# A minibinder against a DUF2508 domain-containing protein

The starting design is an 84-residue, three-helix minibinder lying along the helices of its target, a DUF2508 domain-containing protein from the Terrabacteria group.

Starting design: SKEEVKNAAKLLAILEIGTKYLAMLDELLPEFQAARGGRQKELKKEIMRTFRAWAKELNDALAAIQKMDEAEARAKLKELIAQQ

Target, possibly one domain of the protein: MKLFKKNQDEFNKELLKEIANTQKELESAYSNFENVVDPDLIDSCIYQVNAIQHRYKFLLKQVKNSAPYSV

The two are predicted to dock like this:
């Protein structure tokens, strides 16, 4: 019936919401990059992309390790 | 529930696809910043293509997961967990 503990489902829902906000930030970065090539903006993009990459790698580990999945 | 399985599958798909494309951008953006002239224009096009490919792959994966029945979603989740 249920594959997940209640806490895991709530955790996944909160992460989905947090990641949706992150995706909006990336869409904004894409729009800025498309329209304006300012060196300071490109620097910001580089740091933002690197930070989000590391966050996603960490979250990927957390989701895979956080709960036993019964299949 | 089916929705709980789909949420986990969507989350893993977003993170897997995102990690792949962010790694590509992490390599391209500093090279773009350092480049000049024709090389810089080529890198801009590649970066734009990378963003568009990311959006397409992500949207396709999420739409596919949303359409799944429970058995399909469980199989997809098992697949995503096994990826290394």
């Amino acid at each position: 019936m249920k594959l997940f503990k209640k806490n895991q489902d709530e955790f996944n829902k909160e992460l989905l919401k947090e990641i949706a906000n992150t995706q909006k930030e990336l869409e904004s970065a894409y729009s800025n990059f498309e329209n304006v090539v300012d060196p300071d903006l490109i620097d910001s993009c580089i740091y933002q992309v690197n930070a989000i990459q590391h966050r996603y790698k960490f979250l990927l580990k957390q989701v895979k390790n956080s709960a036993p999945y019964s299949v | 529930s089916k929705e709980e399985v789909k949420n986990a599958a969507k989350l893993l798909a977003i993170l897997e696809i995102g990690t792949k494309y962010l790694a590509m951008l992490d390599e391209l953006l500093p090279e773009f910043q350092a480049a000049r002239g024709g090389r810089q224009k080529e890198l801009k096009k590649e970066i734009m293509r990378t963003f568009r490919a990311w959006a397409k792959e992500l949207n396709d994966a999420l739409a596919a997961i949303q359409k799944m029945d429970e058995a399909e979603a469980r199989a997809k989740l098992k697949e995503l967990i096994a990826q290394q």

The binder's first helix supplies most of the interface, from Leu11 beside target Leu15 and Leu16 to Phe32 beside target Phe33 and Ile42. Its second helix covers target Leu26, Tyr30 and Phe33, and its third reaches target Tyr69.

All structures and effects on binding here are computed, not measured. Each mutant is made from and compared with the incumbent, the best design so far, and only a favored mutant passes its mutations on.

## The middle of the first helix and the third helix

What happens with Asp26→Glu in the first helix and Leu80→Lys in the third?

The pair is predicted to be neutral, so the starting design stays. Asp26 hydrogen-bonds to target Asn50, whereas the longer glutamate rests against target Gln53, perhaps an even trade. Position 80 only grazes target Lys64 with either side chain.

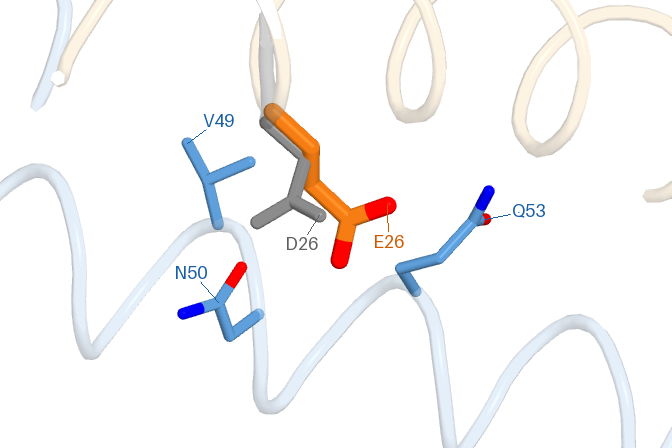
Asp26→Glu near target Val49, Asn50 and Gln53, with the old side chain gray, the new one orange and target residues blue. Dashes in these pictures mark polar contacts in a single prediction; the text counts only contacts that most of the models share.

How does Gly18→Lys in the first helix fare alongside Glu70→Leu in the third?

The calculation strongly disfavors this mutant and cannot place it reliably on the target. Gly18 lies just within reach of target Tyr56, while Glu70 has no lasting target contact. Lysine may not fit where glycine sat, but neither mutation can be blamed separately.

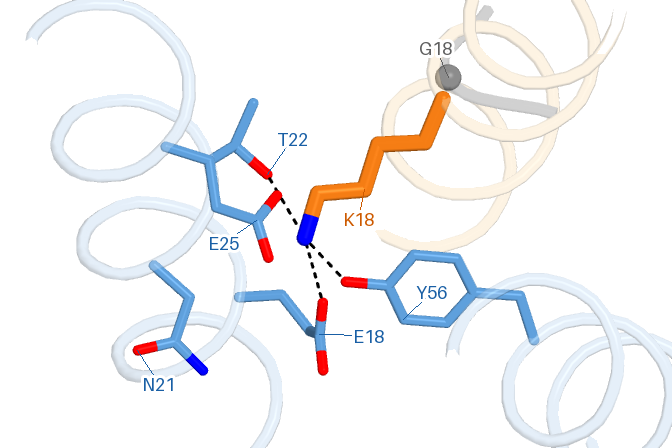
Gly18→Lys with target Glu18, Asn21, Thr22, Glu25 and Tyr56.

## The second and third helices

What comes of Ala55→Val in the second helix with Arg74→Met in the third?

This mutant is predicted to boost binding and becomes the incumbent. Val55 reaches target Glu27, which alanine did not, while Met74 gives up arginine's glancing contact with target Ser70 and Val71. Binder Ile47 also gains target Tyr30, and binder Lys44 bonds to the backbone of target Phe33. A snugger second helix is a plausible cause, though the credit cannot be divided.

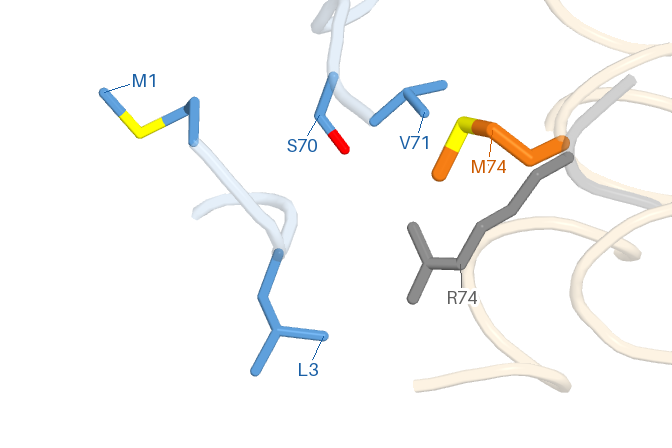
Arg74→Met with target Met1, Leu3, Ser70 and Val71.

What does Lys44→Tyr do in the second helix?

It is predicted to destabilize the complex greatly. Tyrosine still lies against target Phe33 and Glu34, but of lysine's hydrogen bonds to their backbones it keeps only that to Glu34. The salt bridge from binder Arg52 to target Glu34 also goes. A rigid ring may suit this site less than a flexible polar chain.

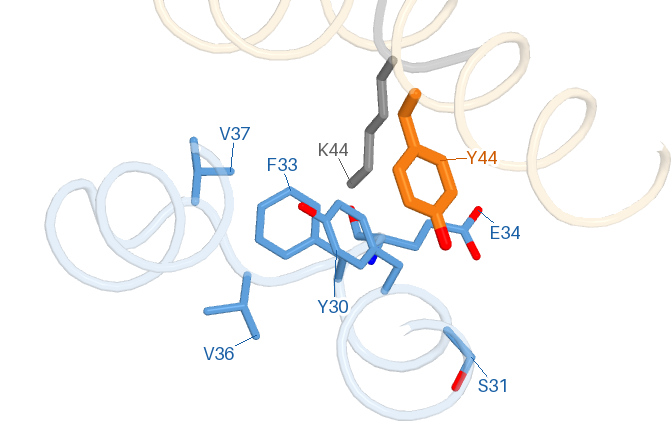
Lys44→Tyr among target Tyr30, Phe33, Glu34 and Val36.

And Arg52→Gln, two turns along?

This mutant underperforms in silico. Glutamine leans on and hydrogen-bonds to target Tyr30, but forfeits the salt bridge with target Glu34. The charge pair appears to be worth more than its replacement.

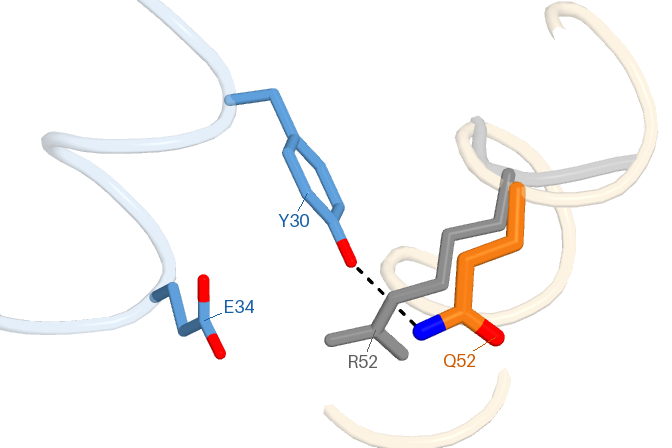
Arg52→Gln beside target Tyr30 and Glu34.

What about Phe51→Asn, next door?

It is predicted to be deleterious. Phenylalanine spans target Leu26, Glu27 and Tyr30, whereas the small, polar asparagine touches only Tyr30. Binder Arg52 loses its salt bridge too, suggesting that the ring helps seat this stretch of helix.

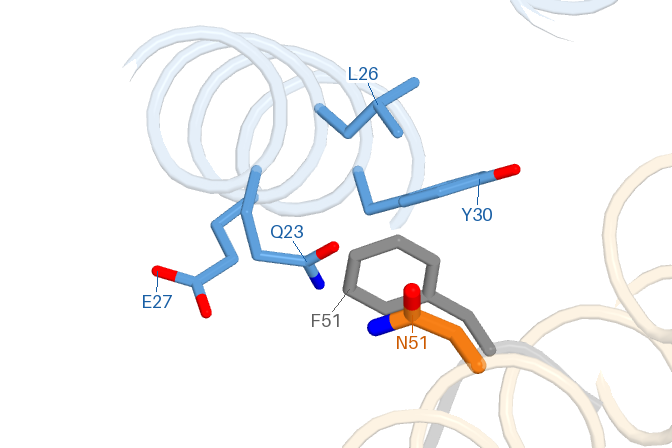
Phe51→Asn facing target Gln23, Leu26, Glu27 and Tyr30.

How does Met74→Leu in the third helix compare?

The calculation has no real preference, and Met74 stays. Leucine touches target Val71 where methionine had no stable partner, but a contact at the very end of the target chain seems to add little.

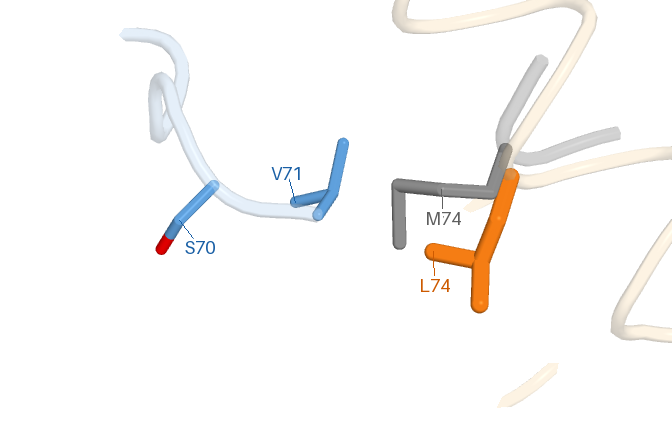
Met74→Leu near target Ser70 and Val71.

## The ends of the interface

What follows from Glu16→Gln and Gln33→Arg, both in the first helix?

Together they are predicted to diminish binding. Gln16 loses glutamate's salt bridge with target Lys64 and most of its contact with target Leu60. Arg33 turns a hydrogen bond to target Asp43 into a salt bridge. The new charge pair may not repay the lost one, although neither mutation is tested alone.

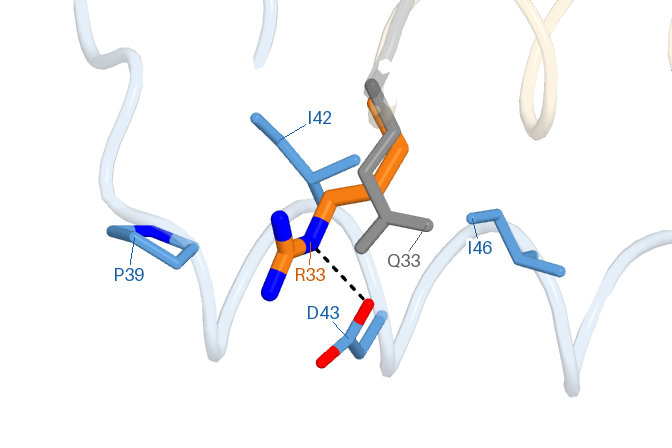
Gln33→Arg with target Pro39, Ile42, Asp43 and Ile46.

What is the effect of Phe32→Tyr, late in the first helix?

The calculation disfavors it. The ring keeps target Phe33 and Ile42 and adds target Val37, but binder Leu25 leaves target Val49 and binder Lys44 loses its bond to the backbone of target Phe33. The hydroxyl may be awkward in so nonpolar a patch.

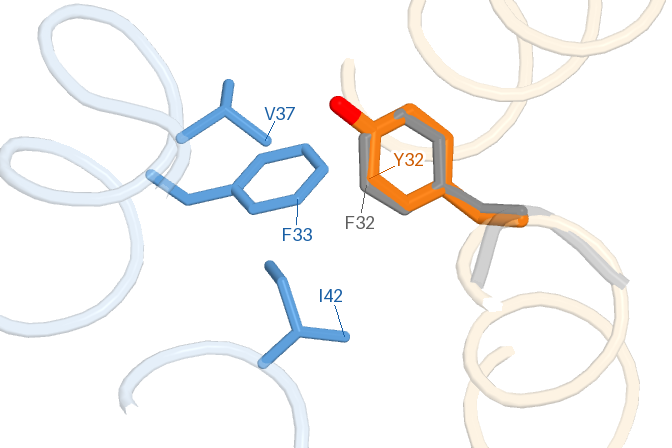
Phe32→Tyr against target Phe33, Val37 and Ile42.

How do Leu11→Ile in the first helix and Met48→Asn in the second perform?

They underperform in silico. Isoleucine keeps leucine's partners, target Asn12, Leu15, Leu16 and Val63. Asn48 hydrogen-bonds to target Tyr30 but lacks methionine's reach to target Phe33 and Glu34. That loss is a plausible cause, though isoleucine's branching could also matter.

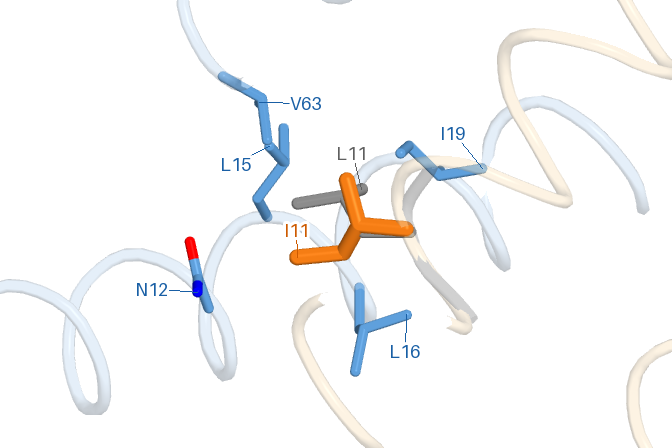
Leu11→Ile among target Asn12, Leu15, Leu16, Ile19 and Val63.

What does Gln84→Ser do at the binder's last residue?

It is predicted to be neutral and is not kept. Both side chains merely brush target Lys64, so little seems to depend on the choice.

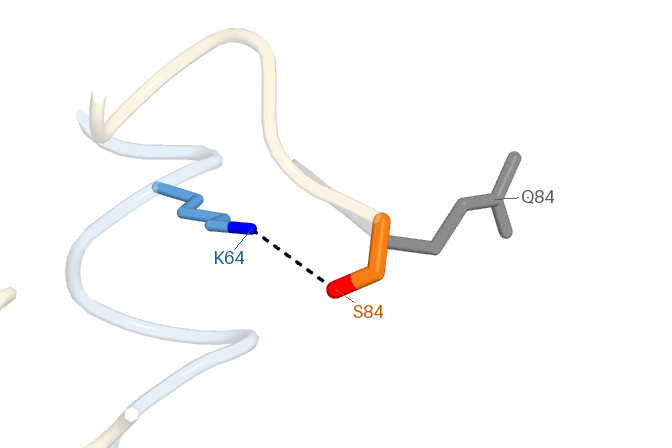
Gln84→Ser near target Lys64.

What about Met48→Trp in the second helix with Gln83→Tyr in the third?

The combination is predicted to be deleterious. Tyr83 preserves a backbone hydrogen bond with target Lys64. Trp48 keeps target Tyr30 and Glu34 but loses target Phe33, and binder Arg52 loses its salt bridge. Both replacements of Met48 give up target Phe33, hinting that methionine fits best, though each comes with a second mutation.

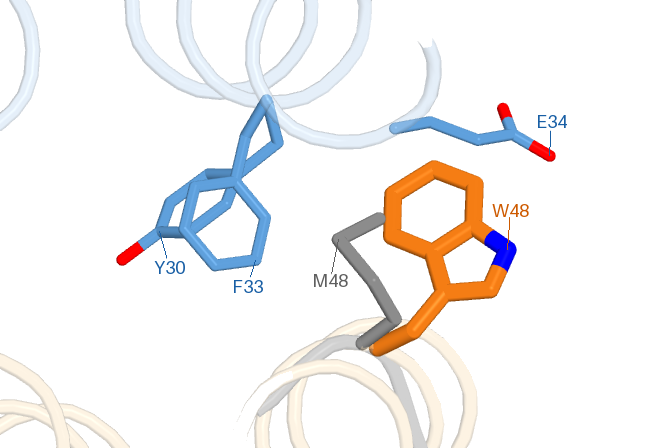
Met48→Trp facing target Tyr30, Phe33 and Glu34.

## The center of the interface and its surroundings

How does Asp26→Thr fare in the first helix?

It is disfavored by the calculation. Threonine settles against target Val49, Asn50 and Gln53, which aspartate only skims in the incumbent, yet binder Leu25 and Lys44 lose contacts. Since glutamate seemed tolerated here, the cost may lie in losing the charge or in placing a β-branched residue in a helix.

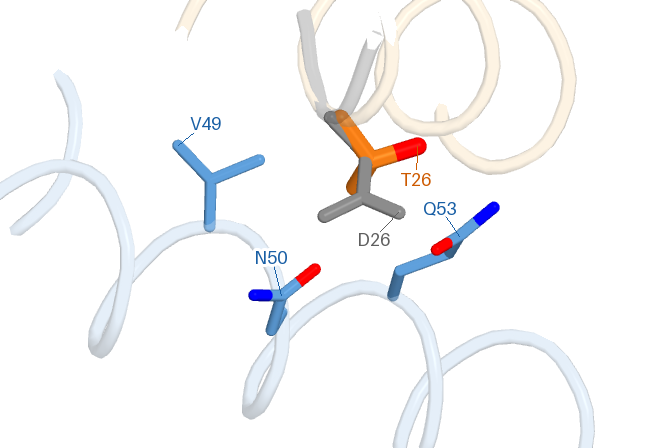
Asp26→Thr beside target Val49, Asn50 and Gln53.

What happens with Leu12→Glu and Leu29→Tyr in the same helix?

Binding is predicted to diminish sharply. Glu12 exchanges contact with target Val63 for target Leu60 and a salt bridge with target Lys64. Tyr29 leaves target Cys45, Ile46 and Val49 for target Pro39, Ile42 and Asp43. The whole binder shifts, suggesting that at least one of these leucines helps position it.

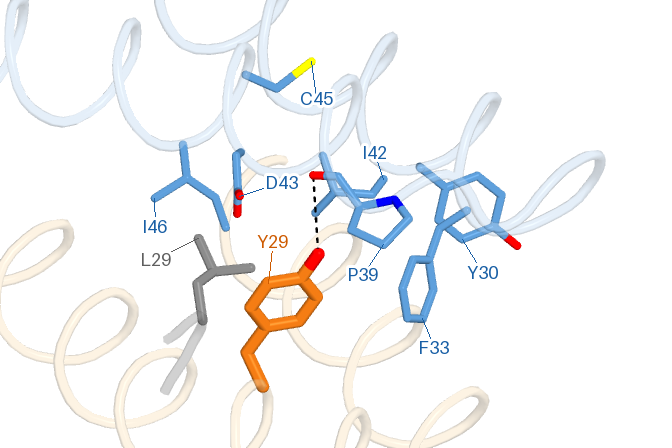
Leu29→Tyr with target Phe33, Pro39, Ile42, Asp43, Cys45 and Ile46.

What comes of Leu22→Phe, midway along that helix?

It is predicted to stabilize the complex, and this mutant becomes the incumbent. Both side chains touch target Gln53 and Tyr56, but the ring trades target Val49 and Ile52 for target Lys57 and Leu60. Binder Asp26 gains a salt bridge with target Lys57, and binder Leu15 moves onto target Val63 and Lys64. The broader side chain may seat the helix better.

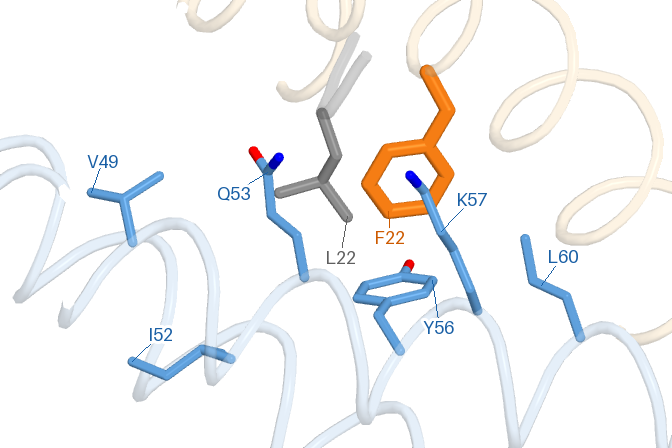
Leu22→Phe among target Val49, Ile52, Gln53, Tyr56, Lys57 and Leu60.

And Glu70→Trp in the third helix?

It underperforms in silico by a wide margin. Glutamate has no lasting target contact and tryptophan only grazes target Leu16, yet the binder shifts and its Glu4 leaves target Phe4 and Asp9. The local contacts do not explain so large an effect.

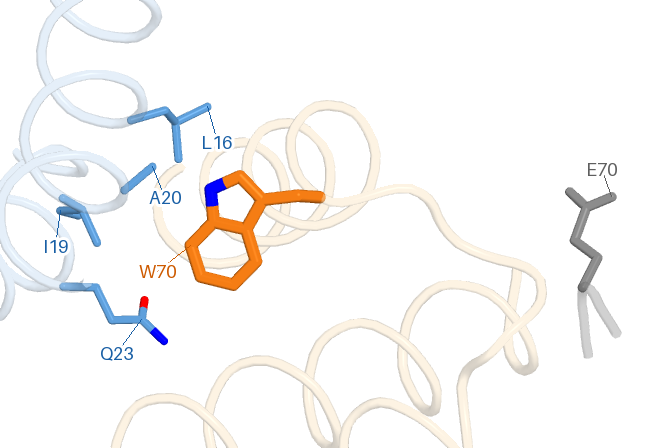
Glu70→Trp, with the old binder laid onto the new pose, near target Leu16, Ile19, Ala20 and Gln23.

What results from Ala8→Ser in the first helix with Lys44→Gln in the second?

The pair is predicted to be neutral, and the incumbent stands. Ser8 loses alanine's contacts with target Phe4 and Pro68. Gln44 lets go of target Glu34 and Val36 but, unlike tyrosine, keeps the hydrogen bond to the backbone of target Phe33, which may be the more important link.

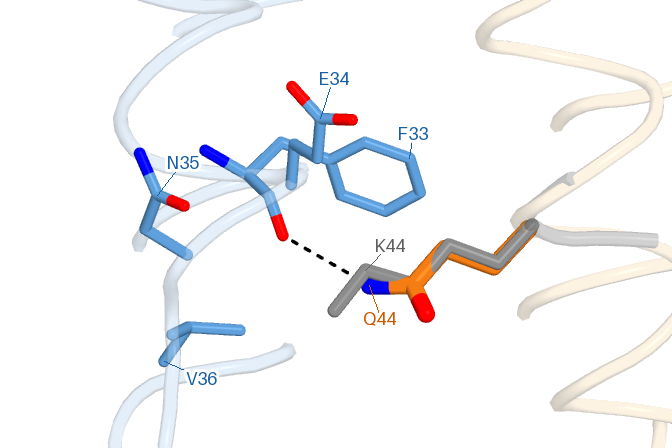
Lys44→Gln beside target Phe33, Glu34, Asn35 and Val36.

## The whole interface

The best design carries Leu22→Phe, Ala55→Val and Arg74→Met, and far outperforms the starting design in silico.

Final design: SKEEVKNAAKLLAILEIGTKYFAMLDELLPEFQAARGGRQKELKKEIMRTFRAWVKELNDALAAIQKMDEAEAMAKLKELIAQQ

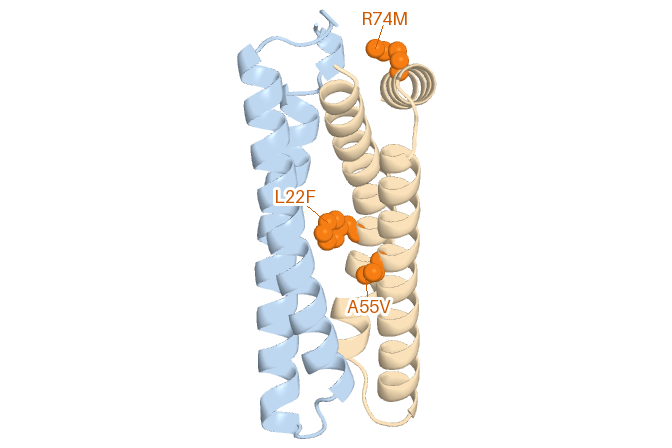
The final complex, with the target pale blue, the binder pale orange and side chains that differ from the start as orange spheres.

The predictions favor nonpolar side chains on two target patches. Binder Phe22 lies across target Gln53, Tyr56, Lys57 and Leu60. Binder Phe32, Ile47, Met48 and Phe51 cover the region around target Tyr30 and Phe33, and Val55, favored together with Met74, extends that cover along target Glu27.

Around these patches, the calculation prefers binder Arg52 opposite target Glu34, an acidic residue at binder position 26, and a flexible hydrogen-bond donor, lysine or apparently glutamine, at 44. Paired mutants suggest keeping binder Gly18, Glu16, Leu12 and Leu29, while positions 74, 80 and 84 look more tolerant.

The predictions argue against tyrosine at binder positions 32 and 44, asparagine at 51, threonine at 26, and bulky nonpolar residues at 70. They do not reliably reward a new contact, particularly when established ones loosen elsewhere.